# Shaping a nanobody against a DUF6429 domain-containing protein

The target is a DUF6429 domain-containing protein.

Target sequence: MNNDLREKVKELTLILLYLTSWEEELLDMKYRRSWKGYDFGILDELADDDLISSGHRSKSVAITDAGINKAKVLLKKYEIEVN

Starting nanobody, numbered sequentially along the chain: QVQLVESGGGLVQAGGSLRLSCAASGNISSIRVMGWYRQTPGSQRELVATILILGGRVAGNTNYVDSVKGRFTISGDNAKNTVYLQMSSLKPEDTAVYYCNLVQRNYGSGSTEDYWGQGTQVTVSS

Modelled complex:
Amino acid sequence: MNNDLREKVKELTLILLYLTSWEEELLDMKYRRSWKGYDFGILDELADDDLISSGHRSKSVAITDAGINKAKVLLKKYEIEVN
Amino acid sequence: QVQLVESGGGLVQAGGSLRLSCAASGNISSIRVMGWYRQTPGSQRELVATILILGGRVAGNTNYVDSVKGRFTISGDNAKNTVYLQMSSLKPEDTAVYYCNLVQRNYGSGSTEDYWGQGTQVTVSS
Repeated sequence: MNNDLREKVKELTLILLYLTSWEEELLDMKYRRSWKGYDFGILDELADDDLISSGHRSKSVAITDAGINKAKVLLKKYEIEVN
Repeated sequence: QVQLVESGGGLVQAGGSLRLSCAASGNISSIRVMGWYRQTPGSQRELVATILILGGRVAGNTNYVDSVKGRFTISGDNAKNTVYLQMSSLKPEDTAVYYCNLVQRNYGSGSTEDYWGQGTQVTVSS
């Protein structure tokens, strides 16, 4: 996979993580989690970019505030309507 | 088992600054809320600031009591399992014992765990 295509896969993966995410709450603070259903190399890159956070031996990731904001920008870029 | 170690308290003149640190150690969950509470004699502990932490990086969701907004900033360094409270434009009414708090979910039992530090004194002279 060339670098340009890999960046698109990375962007689309973040979109999918966001769109399939669910909300959880701890001490009245809300955050979103999503399943690790994607390439581990891509997930590692998203975590290195501070867009998601993965716990040790967890089957899911948490999406950071930066990850949510980036996903919303990417939804506009890819013209995906979420109503 | 989680231990919280606070540091950075002391005496400061009004208008001054202090930075509190709270280092956490032990069985720390990747998803947790850490924060600072303060207490004066004869009063209950009051929330000062909290931050949601998601795994290896700081997530950014924060909450502040109105009286410190714009003056105090909570932040974290997940590599060190440490949160900070940067206190600026300090007022005599900020004088209190400041306690670090950590709340996390025990994934095995599903219960919520709540841990406290021993406190650090902050005294703001007029």

All structures and outcomes here come from computation, not from experiment.

## Round 1

The binder swaps are Ser30His in CDR1 and Val103Phe in CDR3. Ser30 grazes target Gly55, while Val103 rests on target Leu26 and Leu27. The variant ranks higher and becomes the parent, the design on which further swaps are made. His30 lies against target Ser54 and Gly55, and Phe103 keeps both leucines. Histidine may cover that target loop better, though either swap could be responsible.

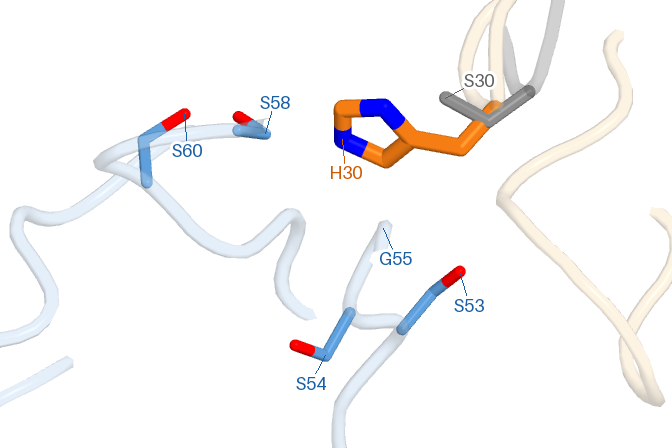
Ser30His near target Ser53, Ser54 and Gly55, with the old side chain gray, the new one orange and target residues blue. These views use one predicted model apiece and draw its polar contacts as dashes; the text follows the consensus of the predictions, so the two can differ.

## Round 2

His30Tyr enlarges the ring on target Ser54 and Gly55, and Tyr107Pro replaces a CDR3 residue that brushes target Arg33. The ranking hardly moves, so the parent stays. Tyr30 adds a hydrogen bond to target Ser58, while Pro107 makes no lasting contact. A gain and a loss may cancel.

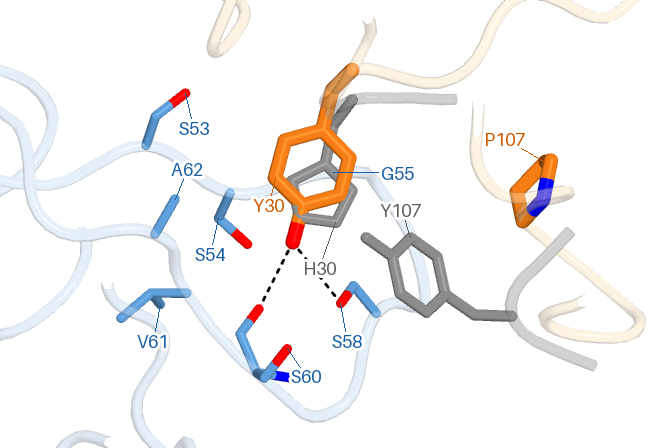
His30Tyr and Tyr107Pro, with target Ser54, Gly55 and Ser58.

## Round 3

Arg32Asn changes a CDR1 residue at the edge of target Leu26, and Leu52Val shortens a CDR2 side chain lying on target Met29 and Tyr31. The calculation disfavors the pair. Both positions keep their partners, so the contacts offer no clear explanation, although valine may fill the space less snugly.

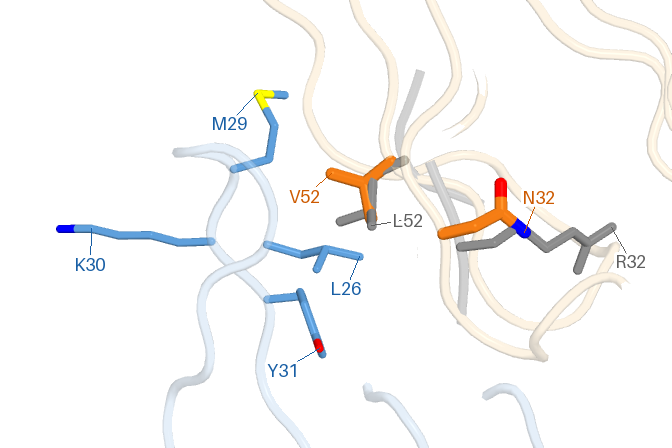
Leu52Val and Arg32Asn, with target Leu26, Met29 and Tyr31.

## Round 4

Leu52Gly removes the side chain on target Met29 and Tyr31, and Phe103Gly removes the one on target Leu26 and Leu27. This design ranks far lower. No reliable binding arrangement emerges, plausibly because two hydrophobic contacts vanish while glycine loosens both loops.

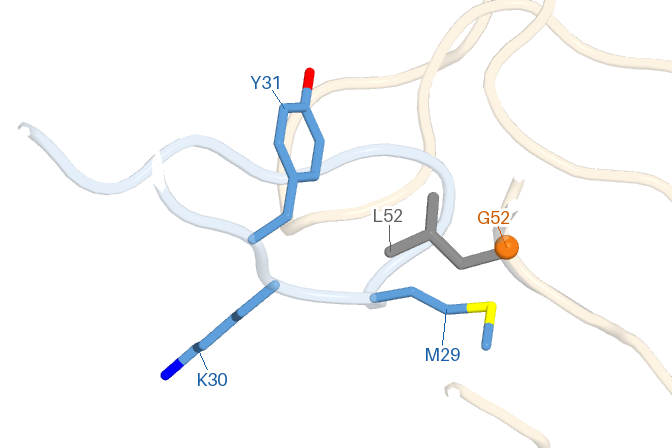
Leu52Gly laid onto the parent's pose, beside target Met29, Lys30 and Tyr31.

## Round 5

Ile31Met alters a CDR1 contact with target Tyr31, Arg33 and Ala62, while Arg32Ile alters a marginal one with target Leu26. The result ranks lower. Met31 loses target Ala62, binder Leu54 leaves target Tyr31, and Ile32 stays peripheral. Flexible methionine may disturb the packing around that tyrosine, despite new contacts elsewhere.

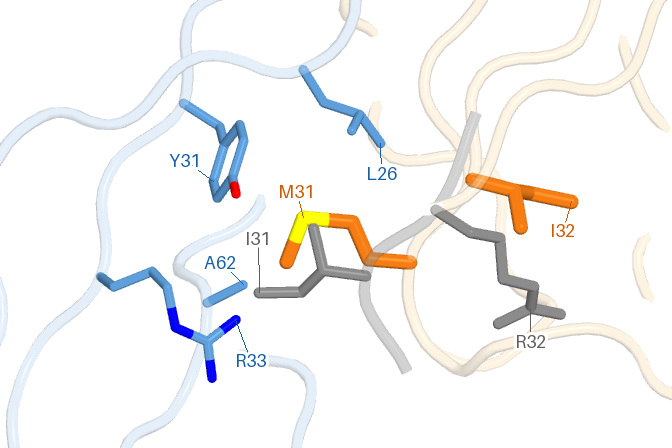
Ile31Met and Arg32Ile, with target Leu26, Tyr31, Arg33 and Ala62.

## Round 6

Val33Phe, Thr50Val and Val58Thr come together. Val33 sits against target Leu26, Leu27 and Met29, Thr50 skims that methionine, and Val58 has no regular partner. The combination is disfavored. Yet Phe33 adds target Tyr31, Val50 meets target Met29, and Thr58 hydrogen-bonds to target Asp50. These added contacts do not explain the drop, though the phenyl ring might crowd the patch.

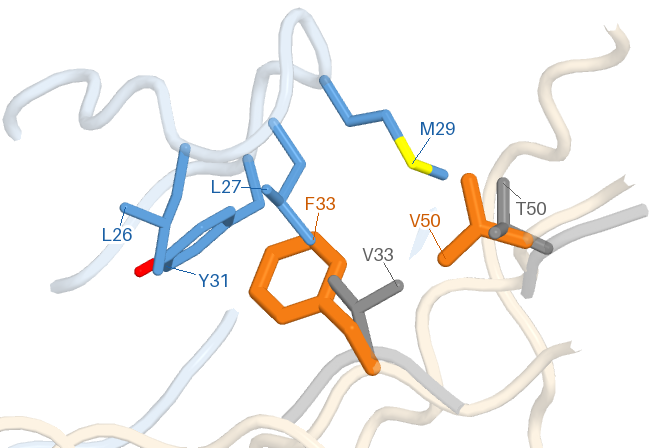
Val33Phe and Thr50Val, with target Leu26, Leu27, Met29 and Tyr31.

## Round 7

Gly55Phe adds a ring where the CDR2 backbone hydrogen-bonds to target Ser53, and Phe103Ala takes one away from target Leu26 and Leu27. The variant ranks about level with the parent and is not kept. Phe55 spreads over target Ser53 to Gly55, Ser58, Val61 and Ala62, without the hydrogen bond, while Ala103 reaches only target Leu27. New packing may offset what is lost.

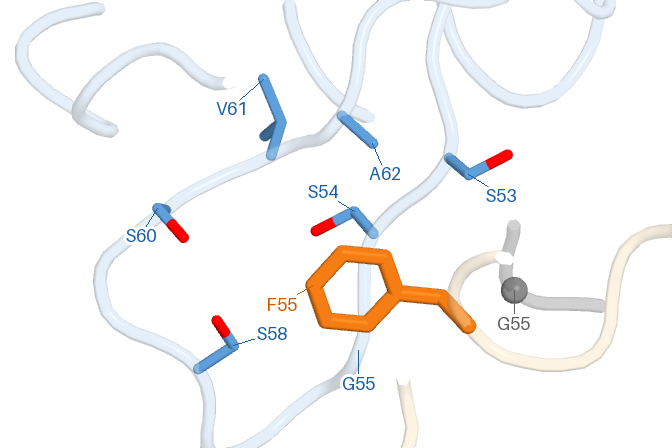
Gly55Phe, with target Ser53, Ser54, Gly55, Ser58, Val61 and Ala62.

## Round 8

The swaps are His30Leu, Ile51Tyr and Arg105Met. His30 covers target Ser54 and Gly55, while Ile51 lightly touches target Met29, as Arg105 does target Glu25 and Leu26. The design ranks below the parent. Leu30 keeps only target Ser54, Tyr51 remains marginal, and Met105 loses steady contact. Nonpolar side chains may be poorly suited to these partly polar surroundings.

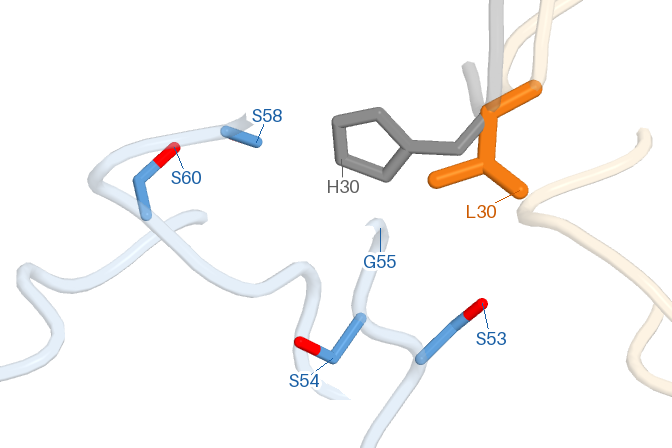
His30Leu, with target Ser53, Ser54 and Gly55.

## Round 9

Leu52Val trims the contact with target Met29 and Tyr31, Gly55Lys changes the backbone partner of target Ser53, and Val58Phe enlarges an unengaged residue. The calculation strongly disfavors this set and cannot place the binder with confidence. Leu52Val accompanies a smaller drop in round 3, suggesting that the other swaps add to the cost.

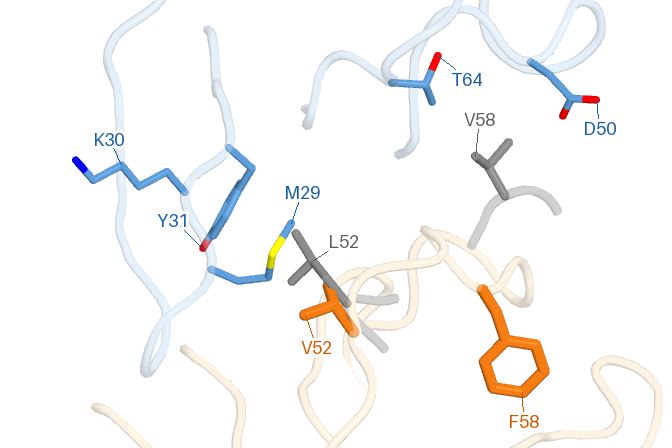
Leu52Val and Val58Phe, with target Met29, Tyr31, Asp50 and Thr64.

## Round 10

Leu52Asn puts an amide where leucine meets target Met29 and Tyr31, and Gly55Ser replaces the glycine bonded to target Ser53. The pair ranks far lower, and its docking is uncertain. Burying a polar group against those side chains is probably costly, though the serine may contribute.

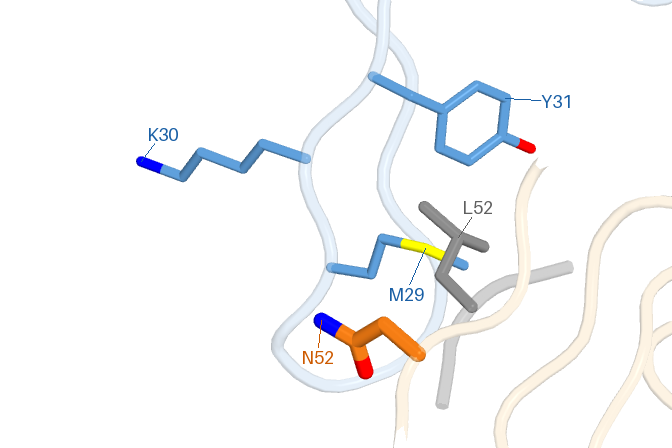
Leu52Asn, with target Met29, Lys30 and Tyr31.

## Round 11

Leu54Ile reshapes a CDR2 residue that touches target Tyr31 and Ala62 and bonds through its backbone to target Ser53. Phe103Ile replaces the ring on target Leu26 and Leu27. The calculation favors this variant, making it the parent. Ile54 retains only target Tyr31, Ile103 holds both leucines, and binder His30 gains a hydrogen bond to target Ser53. Beta-branched side chains may steady the loops, but the two effects cannot be separated.

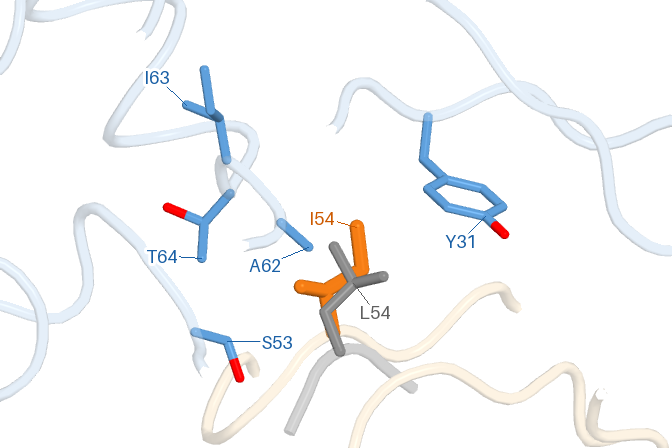
Leu54Ile, with target Tyr31, Ser53 and Ala62.

## Round 12

Arg32Leu changes a glancing contact with target Leu26, and Val33Ser puts a hydroxyl where valine meets target Leu26, Leu27 and Met29. The design ranks far below the parent, with no dependable model of the complex. A small polar residue probably serves this hydrophobic patch poorly, although losing the arginine may also matter.

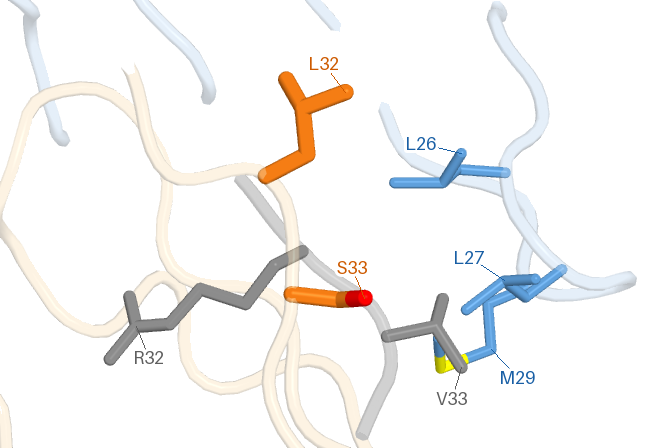
Val33Ser and Arg32Leu, with target Leu26, Leu27 and Met29.

## Round 13

Thr50Arg, Ile51Leu and Ile54Phe all fall in CDR2. Thr50 skims target Leu27 and Met29, Ile51 grazes that methionine, and Ile54 rests on target Tyr31. The trio is strongly disfavored. Arg50 lies on target Met29, Leu51 stays marginal, and Phe54 adds target Ser53, Val61 and Ala62. However, binder His30 loses target Ser53 and Ser54, so the new ring may displace it.

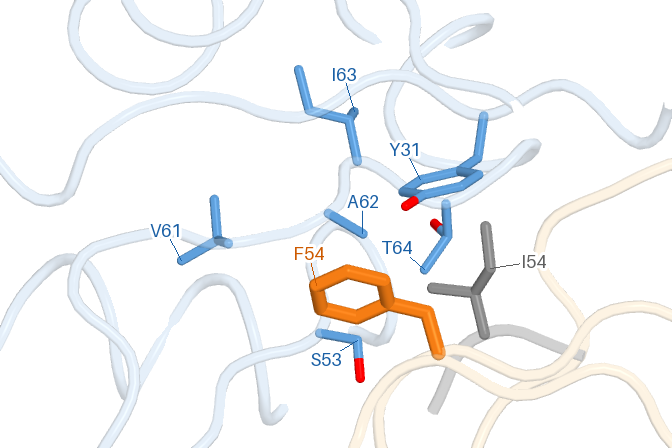
Ile54Phe, with target Tyr31, Ser53, Val61 and Ala62.

## Round 14

Here the swaps are Ile31Thr, Leu52Ile and Tyr107Phe. Ile31 and Leu52 both lean on target Tyr31, among other partners, and Tyr107 now hydrogen-bonds to target Glu24 and Tyr31. The variant ranks much lower, and its placement is unresolved. Altering the packing around target Tyr31 while deleting a hydroxyl bonded to it may undermine the site.

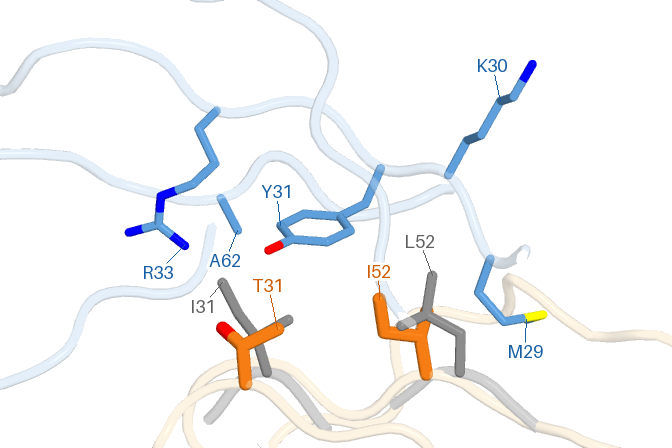
Ile31Thr and Leu52Ile, with target Met29, Tyr31, Arg33 and Ala62.

## Round 15

Gly55Ser modifies the backbone partner of target Ser53, and Arg57Gly removes a side chain that brushes target Asp50. The calculation ranks this lower. Ser55 and binder His30 both lack the parent's hydrogen bonds to target Ser53, though His30 gains one to target Arg33. Gly57 stays marginal. Moving a glycine may change the shape of the CDR2 turn.

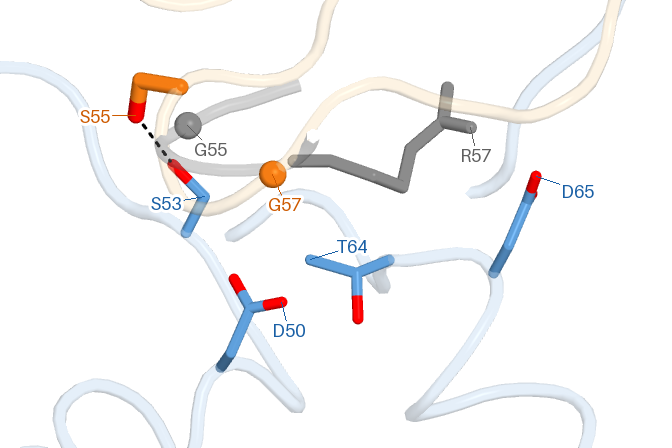
Gly55Ser and Arg57Gly, with target Asp50, Ser53 and Thr64.

## Round 16

Thr50Lys, Gly56Ser and Ile103Val are combined. Thr50 just reaches target Leu27 and Met29, Gly56 grazes target Asp50, and Ile103 covers target Leu26 and Leu27. The design ranks higher and takes over as parent. Lys50 lies along target Met29 and hydrogen-bonds to the backbone of target Leu27, while Ser56 and Val103 keep the earlier contacts. Lysine's nonpolar stem and amino tip could explain the gain, but it is not tested alone.

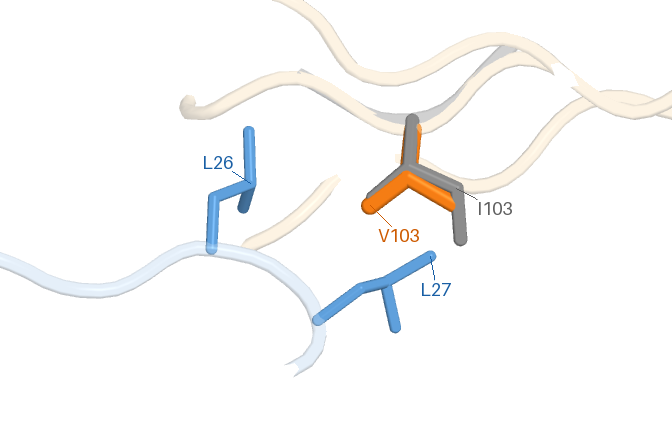
Ile103Val, with target Leu26 and Leu27.

## Round 17

Ile31Val shortens the side chain on target Tyr31, Arg33 and Ala62, and Ala59Gly trims a residue that grazes target Asp65. The pair is favored and kept. Val31 touches only target Tyr31, and Gly59 remains peripheral. Binder Ile54 gains target Ala62 and Thr64, while binder His30 shifts its hydrogen bond from target Ser53 to Arg33. The smaller residues may let their neighbors settle closer.

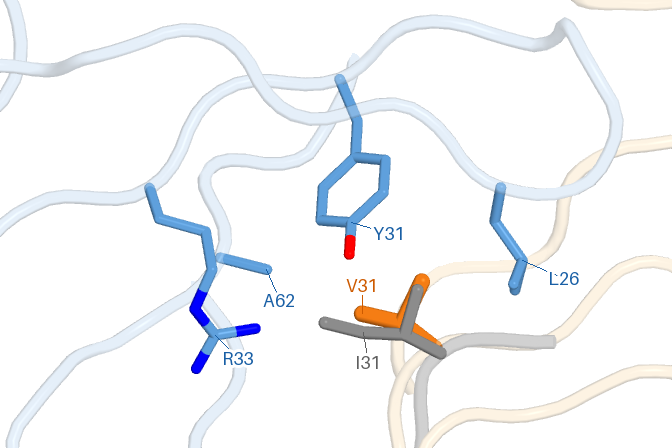
Ile31Val, with target Tyr31, Arg33 and Ala62.

## What this target wants from a binder

The round 17 design is the best overall and ranks far higher than the start, with a confidently predicted interface. It carries Ser30His, Ile31Val, Thr50Lys, Leu54Ile, Gly56Ser and Ala59Gly, and position 103 has returned to valine.

Final sequence: QVQLVESGGGLVQAGGSLRLSCAASGNISHVRVMGWYRQTPGSQRELVAKILIIGSRVGGNTNYVDSVKGRFTISGDNAKNTVYLQMSSLKPEDTAVYYCNLVQRNYGSGSTEDYWGQGTQVTVSS

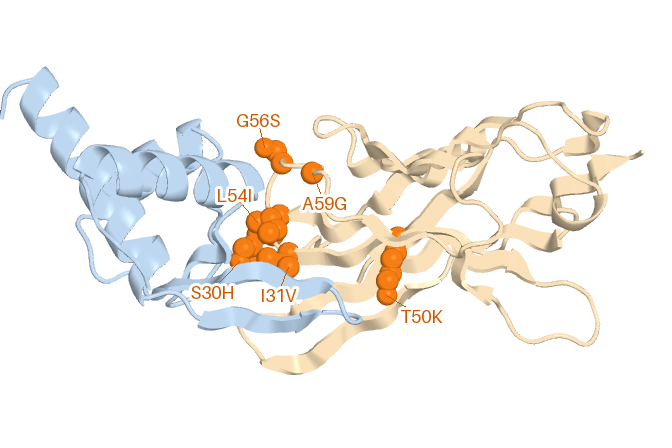
The final complex, with the target pale blue, the binder pale orange and side chains that differ from the start as orange spheres.

The predictions favor moderately sized aliphatic side chains at the center. Binder Val33 and Val103 cover target Leu26 and Leu27, binder Leu52 spans target Met29 and Tyr31, and binder Val31 and Ile54 flank that tyrosine. Position 103 also accepts isoleucine or phenylalanine.

Around this core, the predictions favor hydrogen-bonding residues. Binder His30 pairs with target Arg33 and the backbone of target Gly55, binder Lys50 and Asn61 with the backbones of target Leu27 and Lys30, and binder Ser56 with target Asp50. Binder Tyr107 bonds to target Tyr31 and Arg33, and binder Arg105 forms a salt bridge with target Glu24.

Because every round combines swaps, advice on single binder positions is tentative. The predictions disfavor every variant that replaces Leu52, Val33 or Arg32, as well as those with methionine or threonine at 31 or phenylalanine at 54. They also argue against adding bulk merely to touch more of the target.